# Fitting an antibody to signal peptidase I

A protein surface that mixes oily side chains with exposed backbone poses a chemical problem: a binder has to cover the greasy parts without stranding polar groups that would otherwise bond to water. This site on signal peptidase I from *Hazenella coriacea* was such a surface, and the binder was an antibody Fv.

Target sequence: MSPNLDDGEIVVMKKAQGVERGEIIFFRSENYNYIKRVIGLPGDRLDLKGGRVYLNGSLLEERYLGQLDQIEIESIHVPKDHLFVLGDDRLNSIDSRHFGFIPIKNVEGIILQ

Starting antibody: VH: QVQLVQSGAEVKKPGSSVKVSCKASGGTLSSKRLSWVRQAPGQGLEWMGWIILSSGAPNYAQKFQGRVIITADESSNTAYMELNSLKSEDTAVYYCAKYASPSFIGGQATGTLSLDIWGQGTMVTVSS VL: DIVLTQTPLSLPVSLGDQASISCRSSQSLEHFFGISFLHWYLQKPGQSPKLLIYKASNRDSGVPDRFSGSGSGTDFTLKISRVEAEDLGVYFCSQTDHKYRVTFGAGTKLELK

Backbone model:
């Protein structure tokens, strides 16, 4: 994801309940911190066409995007208790397209915008 | 299926420059990032840098910073690698290679960050 | 800078032998879910490298099941259960980092005794 954590730009708040579509979440592995936007919630169907997301058949409005790739991914079905996440810098992000769905229990915080 | 076709072999003198082209053809290039990798005779593979064809934005390996210029022409789906101030040690086969496109198949993420399609290679010989 | 160390550098075999090639990373390659973007390529004589295994253990399309990859973090192995003549050549491990930068191991030449 293109945005990095900065002292002046970041407020991280652990959310005890629920994650909403469009929120920016924080999670990590042993070696990397991840800041990604929630695109899919449990039960959503997603398709990526021309780099744009179609949520349950309808084009998702994504005002935060810059340049897009020509990625075509169809029939993403978000399972129970999981999220589908993408970085806003679509050309450079390593996200659910590479490592799959994020269990909701792994969300450590929400980045306030 | 996408194919990467490179320009022909070149013989160069020390101190000159070479510019190798790599054209993507034969399908839709959904991922527009290409790497350049070289291989001296009898040696291993050495990553030189990548470019995103749509933005023209390059990233260079530290070893080649200042000597290599990687450019793109999105309208022709072509990347170029120019290596300046050639030395005999630059004698190598130069490959372009594409990063695999991310996808999601059978509930599994297939985005790999691998170089899944390679050009045929371009021999560059630097001799006096 | 990530360094990949391959062993052995030369692996003489008879056809039908099992072969095992090691790749060790100077740093852990692990991302979320234990995924490592470590790949194996085969370069047959006179040919361009070809992708064989991606993300440590996944065979690329058309790769025979006698090839298997394993490992995570820093230690990775490629095994060939029964070497055939078409398997001869140089095997490279490779990693791609979070900025799409690539490192290669020095290569392992699989050759007849």
């Amino acid at each position: 994801m293109s945005p990095n954590l900065d002292d002046g730009e970041i407020v991280v708040m652990k959310k005890a309940q629920g994650v909403e579509r469009g929120e920016i979440i924080f999670f990590r592995s042993e070696n990397y911190n991840y800041i990604k936007r929630v695109i899919g919630l449990p039960g959503d169907r997603l398709d990526l066409k021309g780099g744009r997301v179609y949520l349950n058949g309808s084009l998702l409005e994504e005002r935060y995007l810059g340049q897009l790739d020509q990625i075509e991914i169809e029939s993403i079905h978000v399972p129970k208790d999981h999220l589908f996440v993408l970085g806003d810098d679509r050309l450079n992000s390593i996200d659910s397209r590479h490592f799959g769905f994020i269990p909701i229990k792994n969300v450590e915080g929400i980045i306030l915008q | 299926q996408v194919q990467l076709v490179q320009s022909g072999a070149e013989v160069k003198k020390p101190g000159s420059s070479v510019k190798v082209s790599c054209k993507a053809s034969g399908g839709t290039l959904s991922s527009k990032r290409l790497s350049w990798v070289r291989q001296a005779p009898g040696q291993g593979l050495e990553w030189m840098g990548w470019i995103i064809l749509s933005s023209g934005a390059p990233n260079y390996a530290q070893k080649f910073q200042g000597r290599v210029i990687i450019t793109a022409d999105e309208s022709s789906n072509t990347a170029y690698m120019e290596l300046n101030s050639l030395k005999s040690e630059d004698t190598a086969v130069y490959y372009c290679a594409k990063y695999a496109s991310p996808s999601f198949i059978g509930g599994q993420a297939t985005g790999t960050l691998s170089l899944d399609i390679w050009g045929q290679g371009t021999m560059v010989t630097v001799s006096s | 800078d990530i360094v990949l160390t391959q062993t052995p550098l030369s692996l003489p075999v008879s056809l039908g032998d099992q072969a095992s090639i090691s790749c060790r990373s100077s740093q852990s390659l692990e991302h979320f879910f234990g995924i490592s973007f470590l790949h194996w390529y085969l370069q047959k004589p006179g040919q361009s490298p070809k992708l064989l295994i991606y993300k440590a253990s996944n065979r690329d399309s058309g790769v025979p099941d006698r090839f298997s990859g394993s490992g995570s973090g820093t230690d990775f192995t490629l095994k060939i259960s029964r070497v055939e003549a078409e398997d001869l050549g140089v095997y490279f491990c490779s990693q791609t980092d979070h900025k799409y930068r690539v490192t290669f191991g020095a290569g392992t030449k699989l050759e007849l005794k």

All structures and outcomes here were predicted by a model, and none was verified by experiment. Antibody residues carry H: or L: for the heavy or light chain, target residues have no prefix, and numbering is sequential along each chain. A script made each mutant from the best design so far, called the parent sequence.

## 1. H:proline 102 to isoleucine and H:alanine 109 to glycine

In CDR-H3, H:Pro102 rested against Ile71 and Arg97, and H:Ala109 against His98 and Phe99. The pair was worth a look because it impaired predicted binding, and it was dropped.

Isoleucine added Ile73, but glycine made no lasting contact, and H:Ser30 and L:Glu30 also lost interactions. The missing methyl group or a looser loop could have been responsible.

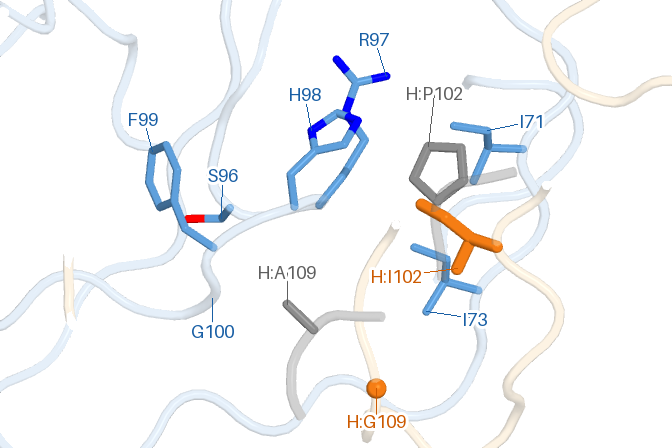
H:proline 102 to isoleucine and H:alanine 109 to glycine near Ile71, Arg97 and Phe99, with old side chains gray, new ones orange and target residues blue. Here and below, any dashes link polar atoms that lie close in one sampled model; the text follows the consensus of the predictions, so the two can differ.

## 2. L:histidine 98 to tyrosine

L:His98, in CDR-L3, leaned on Tyr32. Computed binding was essentially unaltered, so the parent sequence stayed.

Tyrosine met the same partner, suggesting that either ring could serve.

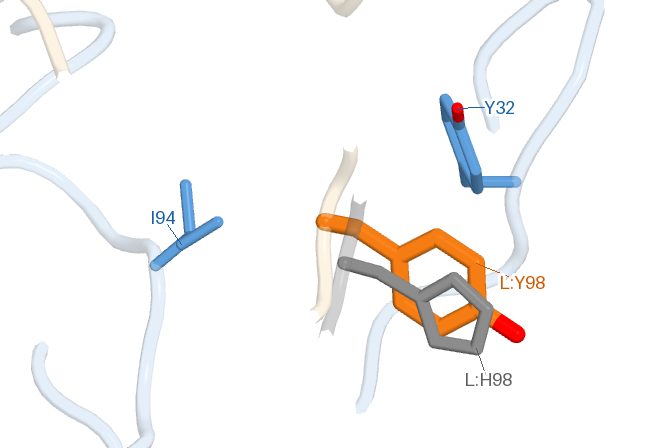
L:histidine 98 to tyrosine beside Tyr32 and Ile94.

## 3. H:leucine 113 to valine and L:phenylalanine 33 to valine

H:Leu113 in CDR-H3 covered Ile94 and His98, while L:Phe33 in CDR-L1 lay against Phe101 and Pro103. The mutant was predicted to bind about as well as the parent sequence and was not kept.

H:Val113 retained both partners. L:Val33 only grazed Pro103, while nearby L:His31 gained backbone hydrogen bonds. Neither large side chain seemed essential, although gains may have masked losses.

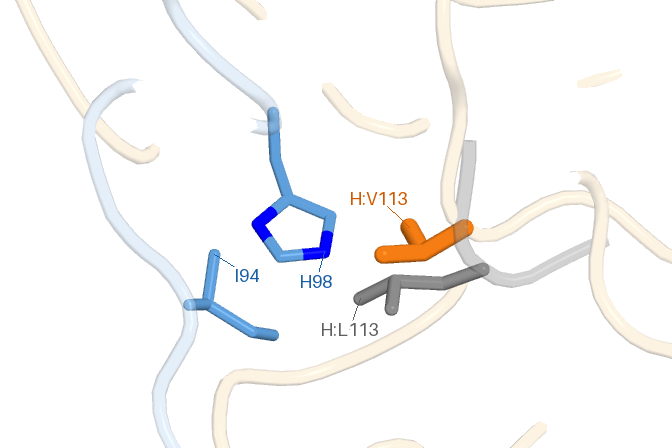
H:leucine 113 to valine beside Ile94 and His98.

## 4. L:histidine 98 to threonine and L:tyrosine 100 to glycine

These CDR-L3 rings touched Tyr32 and Asn92, respectively. The mutations were notable for severely impairing predicted binding, and both were discarded.

The model could not place this antibody reliably. Removing both rings probably stripped away supporting surface, but neither mutation could be blamed alone.

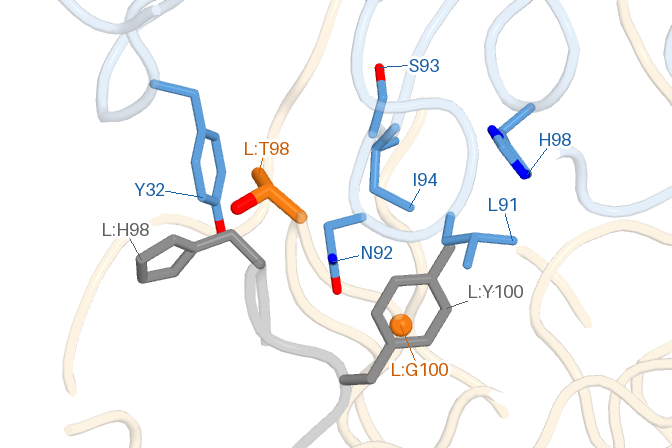
L:histidine 98 to threonine and L:tyrosine 100 to glycine near Tyr32, Asn92 and Ile94.

## 5. L:tyrosine 100 to aspartate

This time L:Tyr100, the neighbor of Asn92, changed alone. The calculation gave much weaker binding, and tyrosine stayed.

Aspartate merely brushed Leu91. H:Arg33 gained a salt bridge to Asp69 but lost its hydrogen bond to Asn92, and H:Ser30 let go of Gln70 and Ile71. A short, charged side chain apparently could not replace the ring's broad surface.

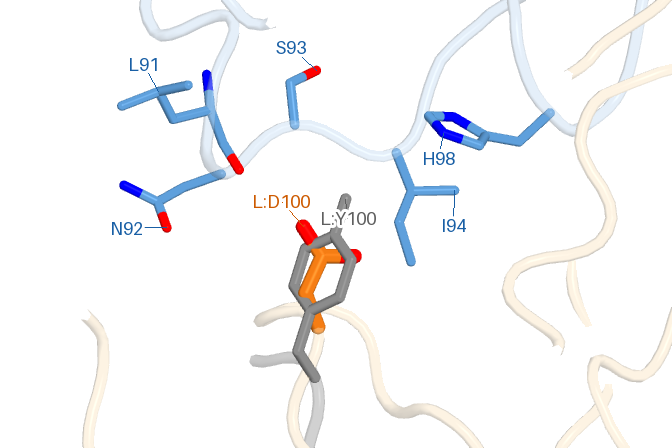
L:tyrosine 100 to aspartate near Leu91, Asn92 and Ser93.

## 6. H:leucine 113 to lysine

H:Leu113 sat against Ile94 and His98. Lysine was expected to make the antibody bind far less tightly than the parent sequence, and was rejected.

No dependable binding arrangement emerged. Since valine had been tolerated in mutant 3, the likely problem was burying a charge against a largely nonpolar patch.

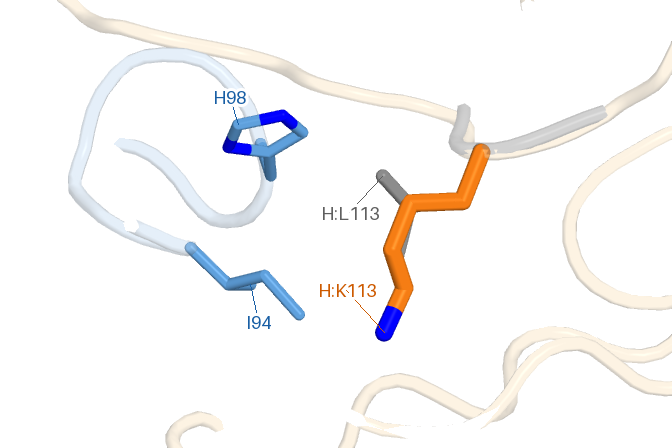
H:leucine 113 to lysine near Ile94 and His98, overlaid on the parent's pose.

## 7. H:arginine 33 to isoleucine and H:proline 102 to threonine

H:Arg33, in CDR-H1, hydrogen-bonded to Asn92 and the backbone of Leu91, while H:Pro102 touched Ile71 and Arg97. The pair merited attention for sharply reducing modelled binding, and was not carried forward.

The antibody's position was too uncertain to read contacts. Isoleucine's side chain could not supply arginine's hydrogen bonds, and threonine may have relaxed CDR-H3, but their effects could not be separated.

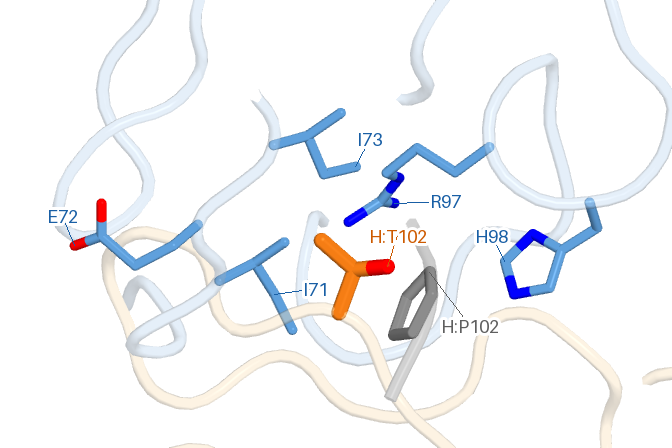
H:proline 102 to threonine near Ile71 and Arg97, overlaid on the parent's pose.

## 8. H:lysine 32 to aspartate and H:phenylalanine 104 to tyrosine

H:Lys32 in CDR-H1 touched Gln70, and H:Phe104 in CDR-H3 nestled among Ile73, Ile76, Phe84, Gly100 and Phe101. Computed binding was far weaker, leaving the parent sequence in place.

Aspartate found no stable partner, and tyrosine kept only Ile73 and Ile76. Its hydroxyl may have suited this oily hollow poorly, though the charge reversal could also have contributed.

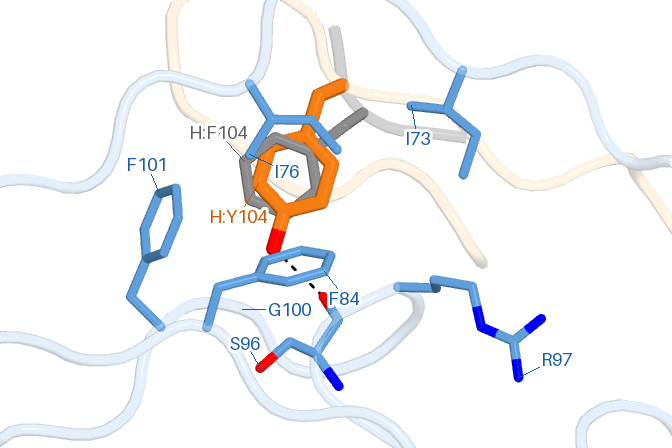
H:phenylalanine 104 to tyrosine with Ile73, Ile76, Phe84 and Phe101.

## 9. H:serine 31 to asparagine and L:valine 102 to isoleucine

H:Ser31 in CDR-H1 scarcely reached Ile71, and L:Val102 in CDR-L3 had no regular target contact. The mutant was predicted to bind more tightly and became the parent sequence.

H:Asn31 hydrogen-bonded to the backbone of Leu68 and settled against Asp69 and Leu91. H:Ala109 picked up Arg97, while H:Ser30 released Gln70 and Ile71. Asparagine's longer reach offered a plausible explanation, but L:Ile102, still off the target, might have helped indirectly.

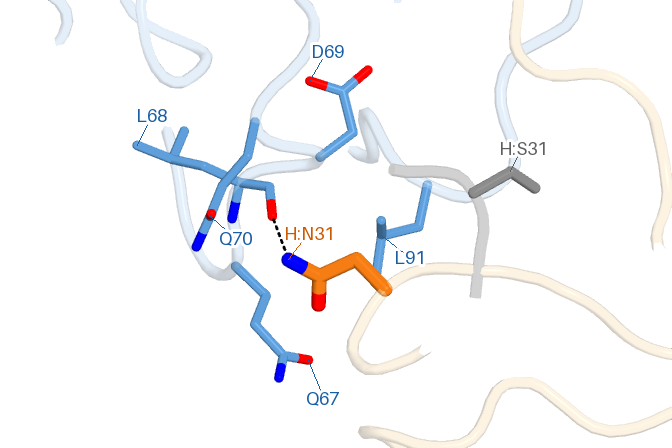
H:serine 31 to asparagine near Leu68, Asp69 and Leu91, with the old antibody overlaid on the new pose.

## 10. H:arginine 33 to lysine

H:Arg33 bonded to Asn92 and the Leu91 backbone. This conservative mutation was instructive because it greatly impaired predicted binding, so arginine was retained.

Lysine bonded to the same partners, so the contacts did not explain the loss. Arginine's flat guanidinium group may have offered better geometry.

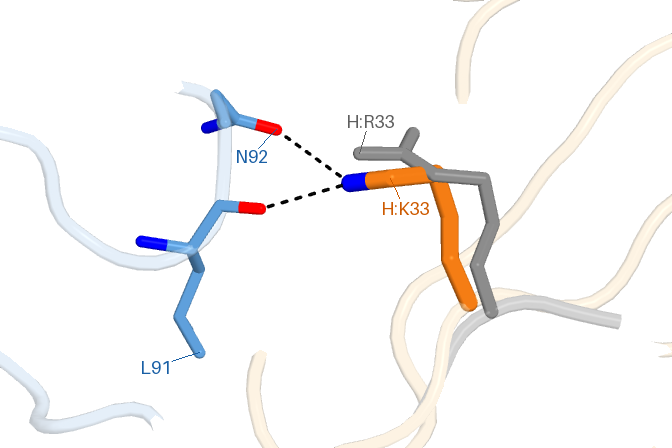
H:arginine 33 to lysine beside Leu91 and Asn92.

## 11. H:asparagine 31 to serine and H:serine 103 to arginine

H:Asn31 engaged Leu68, Asp69 and Leu91, while H:Ser103 in CDR-H3 skimmed Ile73 and Arg97. The model gave weaker binding, and neither mutation was kept.

Serine lost the Leu68 hydrogen bond, and the new arginine only brushed Arg97. This fitted a useful role for H:Asn31, although repulsion between the arginines was another possible cause.

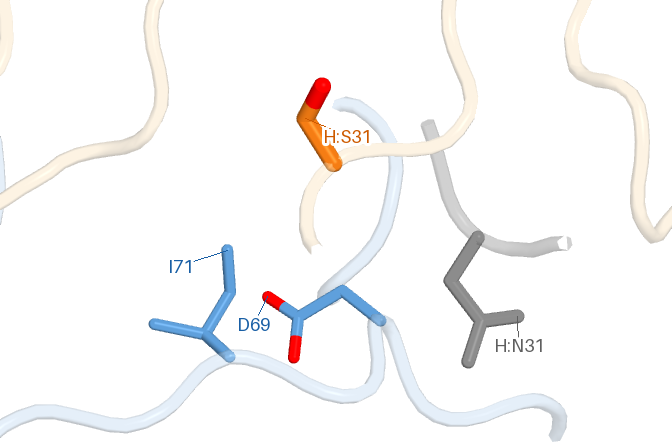
H:asparagine 31 to serine near Asp69 and Ile71, with the old antibody overlaid on the new pose.

## 12. H:proline 102 to asparagine and L:phenylalanine 32 to tyrosine

H:Pro102 now touched Ile71, Arg97 and His98. L:Phe32, in CDR-L1, was surrounded by residues including Phe27, Arg28, Tyr34, Phe99 and Ile102. The mutant was expected to bind much less tightly than the parent sequence and was set aside.

Asparagine hydrogen-bonded to His98 and tyrosine to Asn106. However, tyrosine lost Arg28 and Tyr34, and the backbone bond between H:Gly111 and Arg97 disappeared. The new polar contacts apparently did not repay the disturbed fit, whichever mutation caused it.

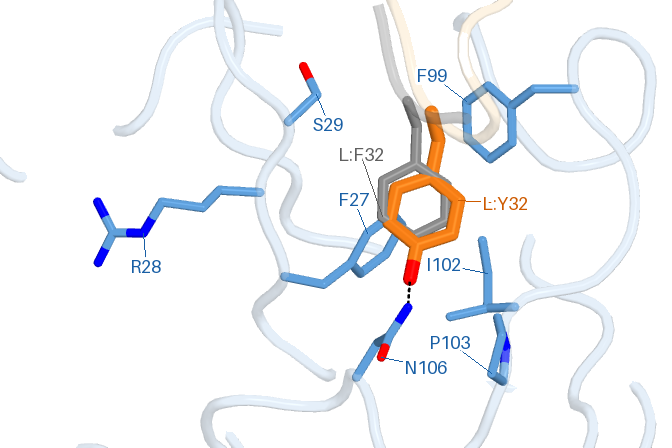
L:phenylalanine 32 to tyrosine among Phe27, Phe99, Ile102 and Asn106.

## 13. L:phenylalanine 33 to asparagine

In the current parent sequence, L:Phe33 rested on Pro103 alone. The mutation was worth a look because it improved predicted binding, and it was carried forward.

Asparagine hydrogen-bonded to the backbones of Phe99 and Phe101. As the valine mutant had suggested, the ring seemed dispensable, and an amide could satisfy backbone groups that neither nonpolar side chain could.

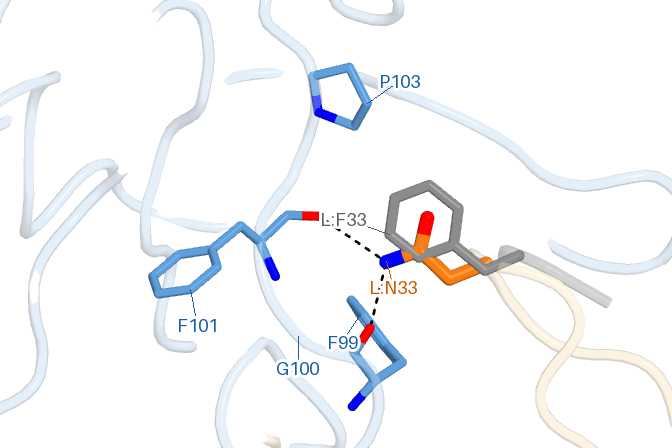
L:phenylalanine 33 to asparagine beside Phe99, Phe101 and Pro103.

## 14. L:histidine 31 to isoleucine

L:His31, in CDR-L1, touched Tyr32 and hydrogen-bonded to Tyr34. Computed binding was about the same, so histidine stayed.

Isoleucine met Phe99 and made backbone hydrogen bonds with Ser29 and Tyr34. L:His98 gained contact with Tyr34 and Ile94 as L:Phe32 lost Arg28 and Tyr34, probably an even trade.

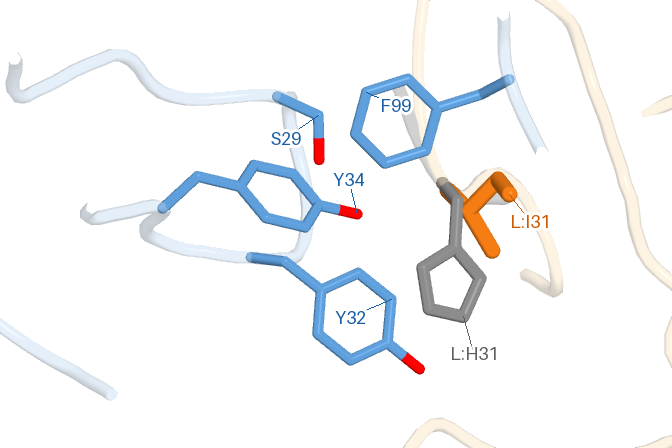
L:histidine 31 to isoleucine near Ser29, Tyr32, Tyr34 and Phe99.

## What this target wanted

The best design was mutant 13, combining H:serine 31 to asparagine, L:valine 102 to isoleucine and L:phenylalanine 33 to asparagine. It was predicted to bind far better than the start, with a confidently modelled interface.

Final antibody: VH: QVQLVQSGAEVKKPGSSVKVSCKASGGTLSNKRLSWVRQAPGQGLEWMGWIILSSGAPNYAQKFQGRVIITADESSNTAYMELNSLKSEDTAVYYCAKYASPSFIGGQATGTLSLDIWGQGTMVTVSS VL: DIVLTQTPLSLPVSLGDQASISCRSSQSLEHFNGISFLHWYLQKPGQSPKLLIYKASNRDSGVPDRFSGSGSGTDFTLKISRVEAEDLGVYFCSQTDHKYRITFGAGTKLELK

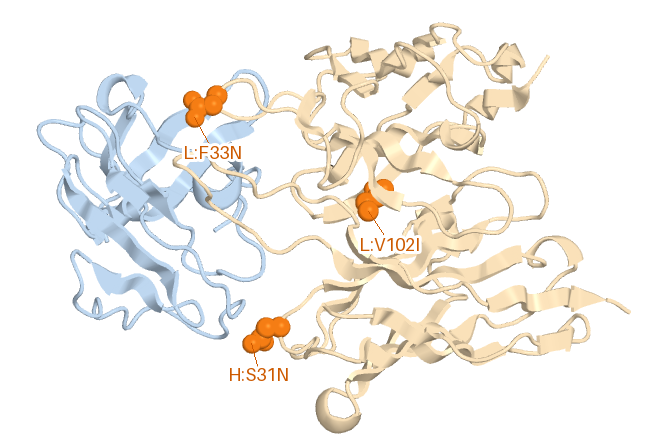
The final complex, with the target pale blue, the antibody pale orange and the mutated side chains as orange spheres.

The predictions favored amides facing exposed target backbone: L:Asn33 by Phe99 and Phe101 and, less certainly, H:Asn31 by Leu68. Around Leu91 to Ile94, they favored H:Arg33, the ring of L:Tyr100 and a nonpolar side chain at H:113. H:Phe104 and L:Phe32 filled the oily hollows, with H:Pro102 against Ile71 and Arg97, although these were only ever changed in double mutants. L:31 and L:98 allowed some variation.

The model disfavored lysine at H:33 or H:113 and aspartate at L:100. More tentatively, it argued against replacing H:Pro102 or adding hydroxyls to the enclosed phenylalanines.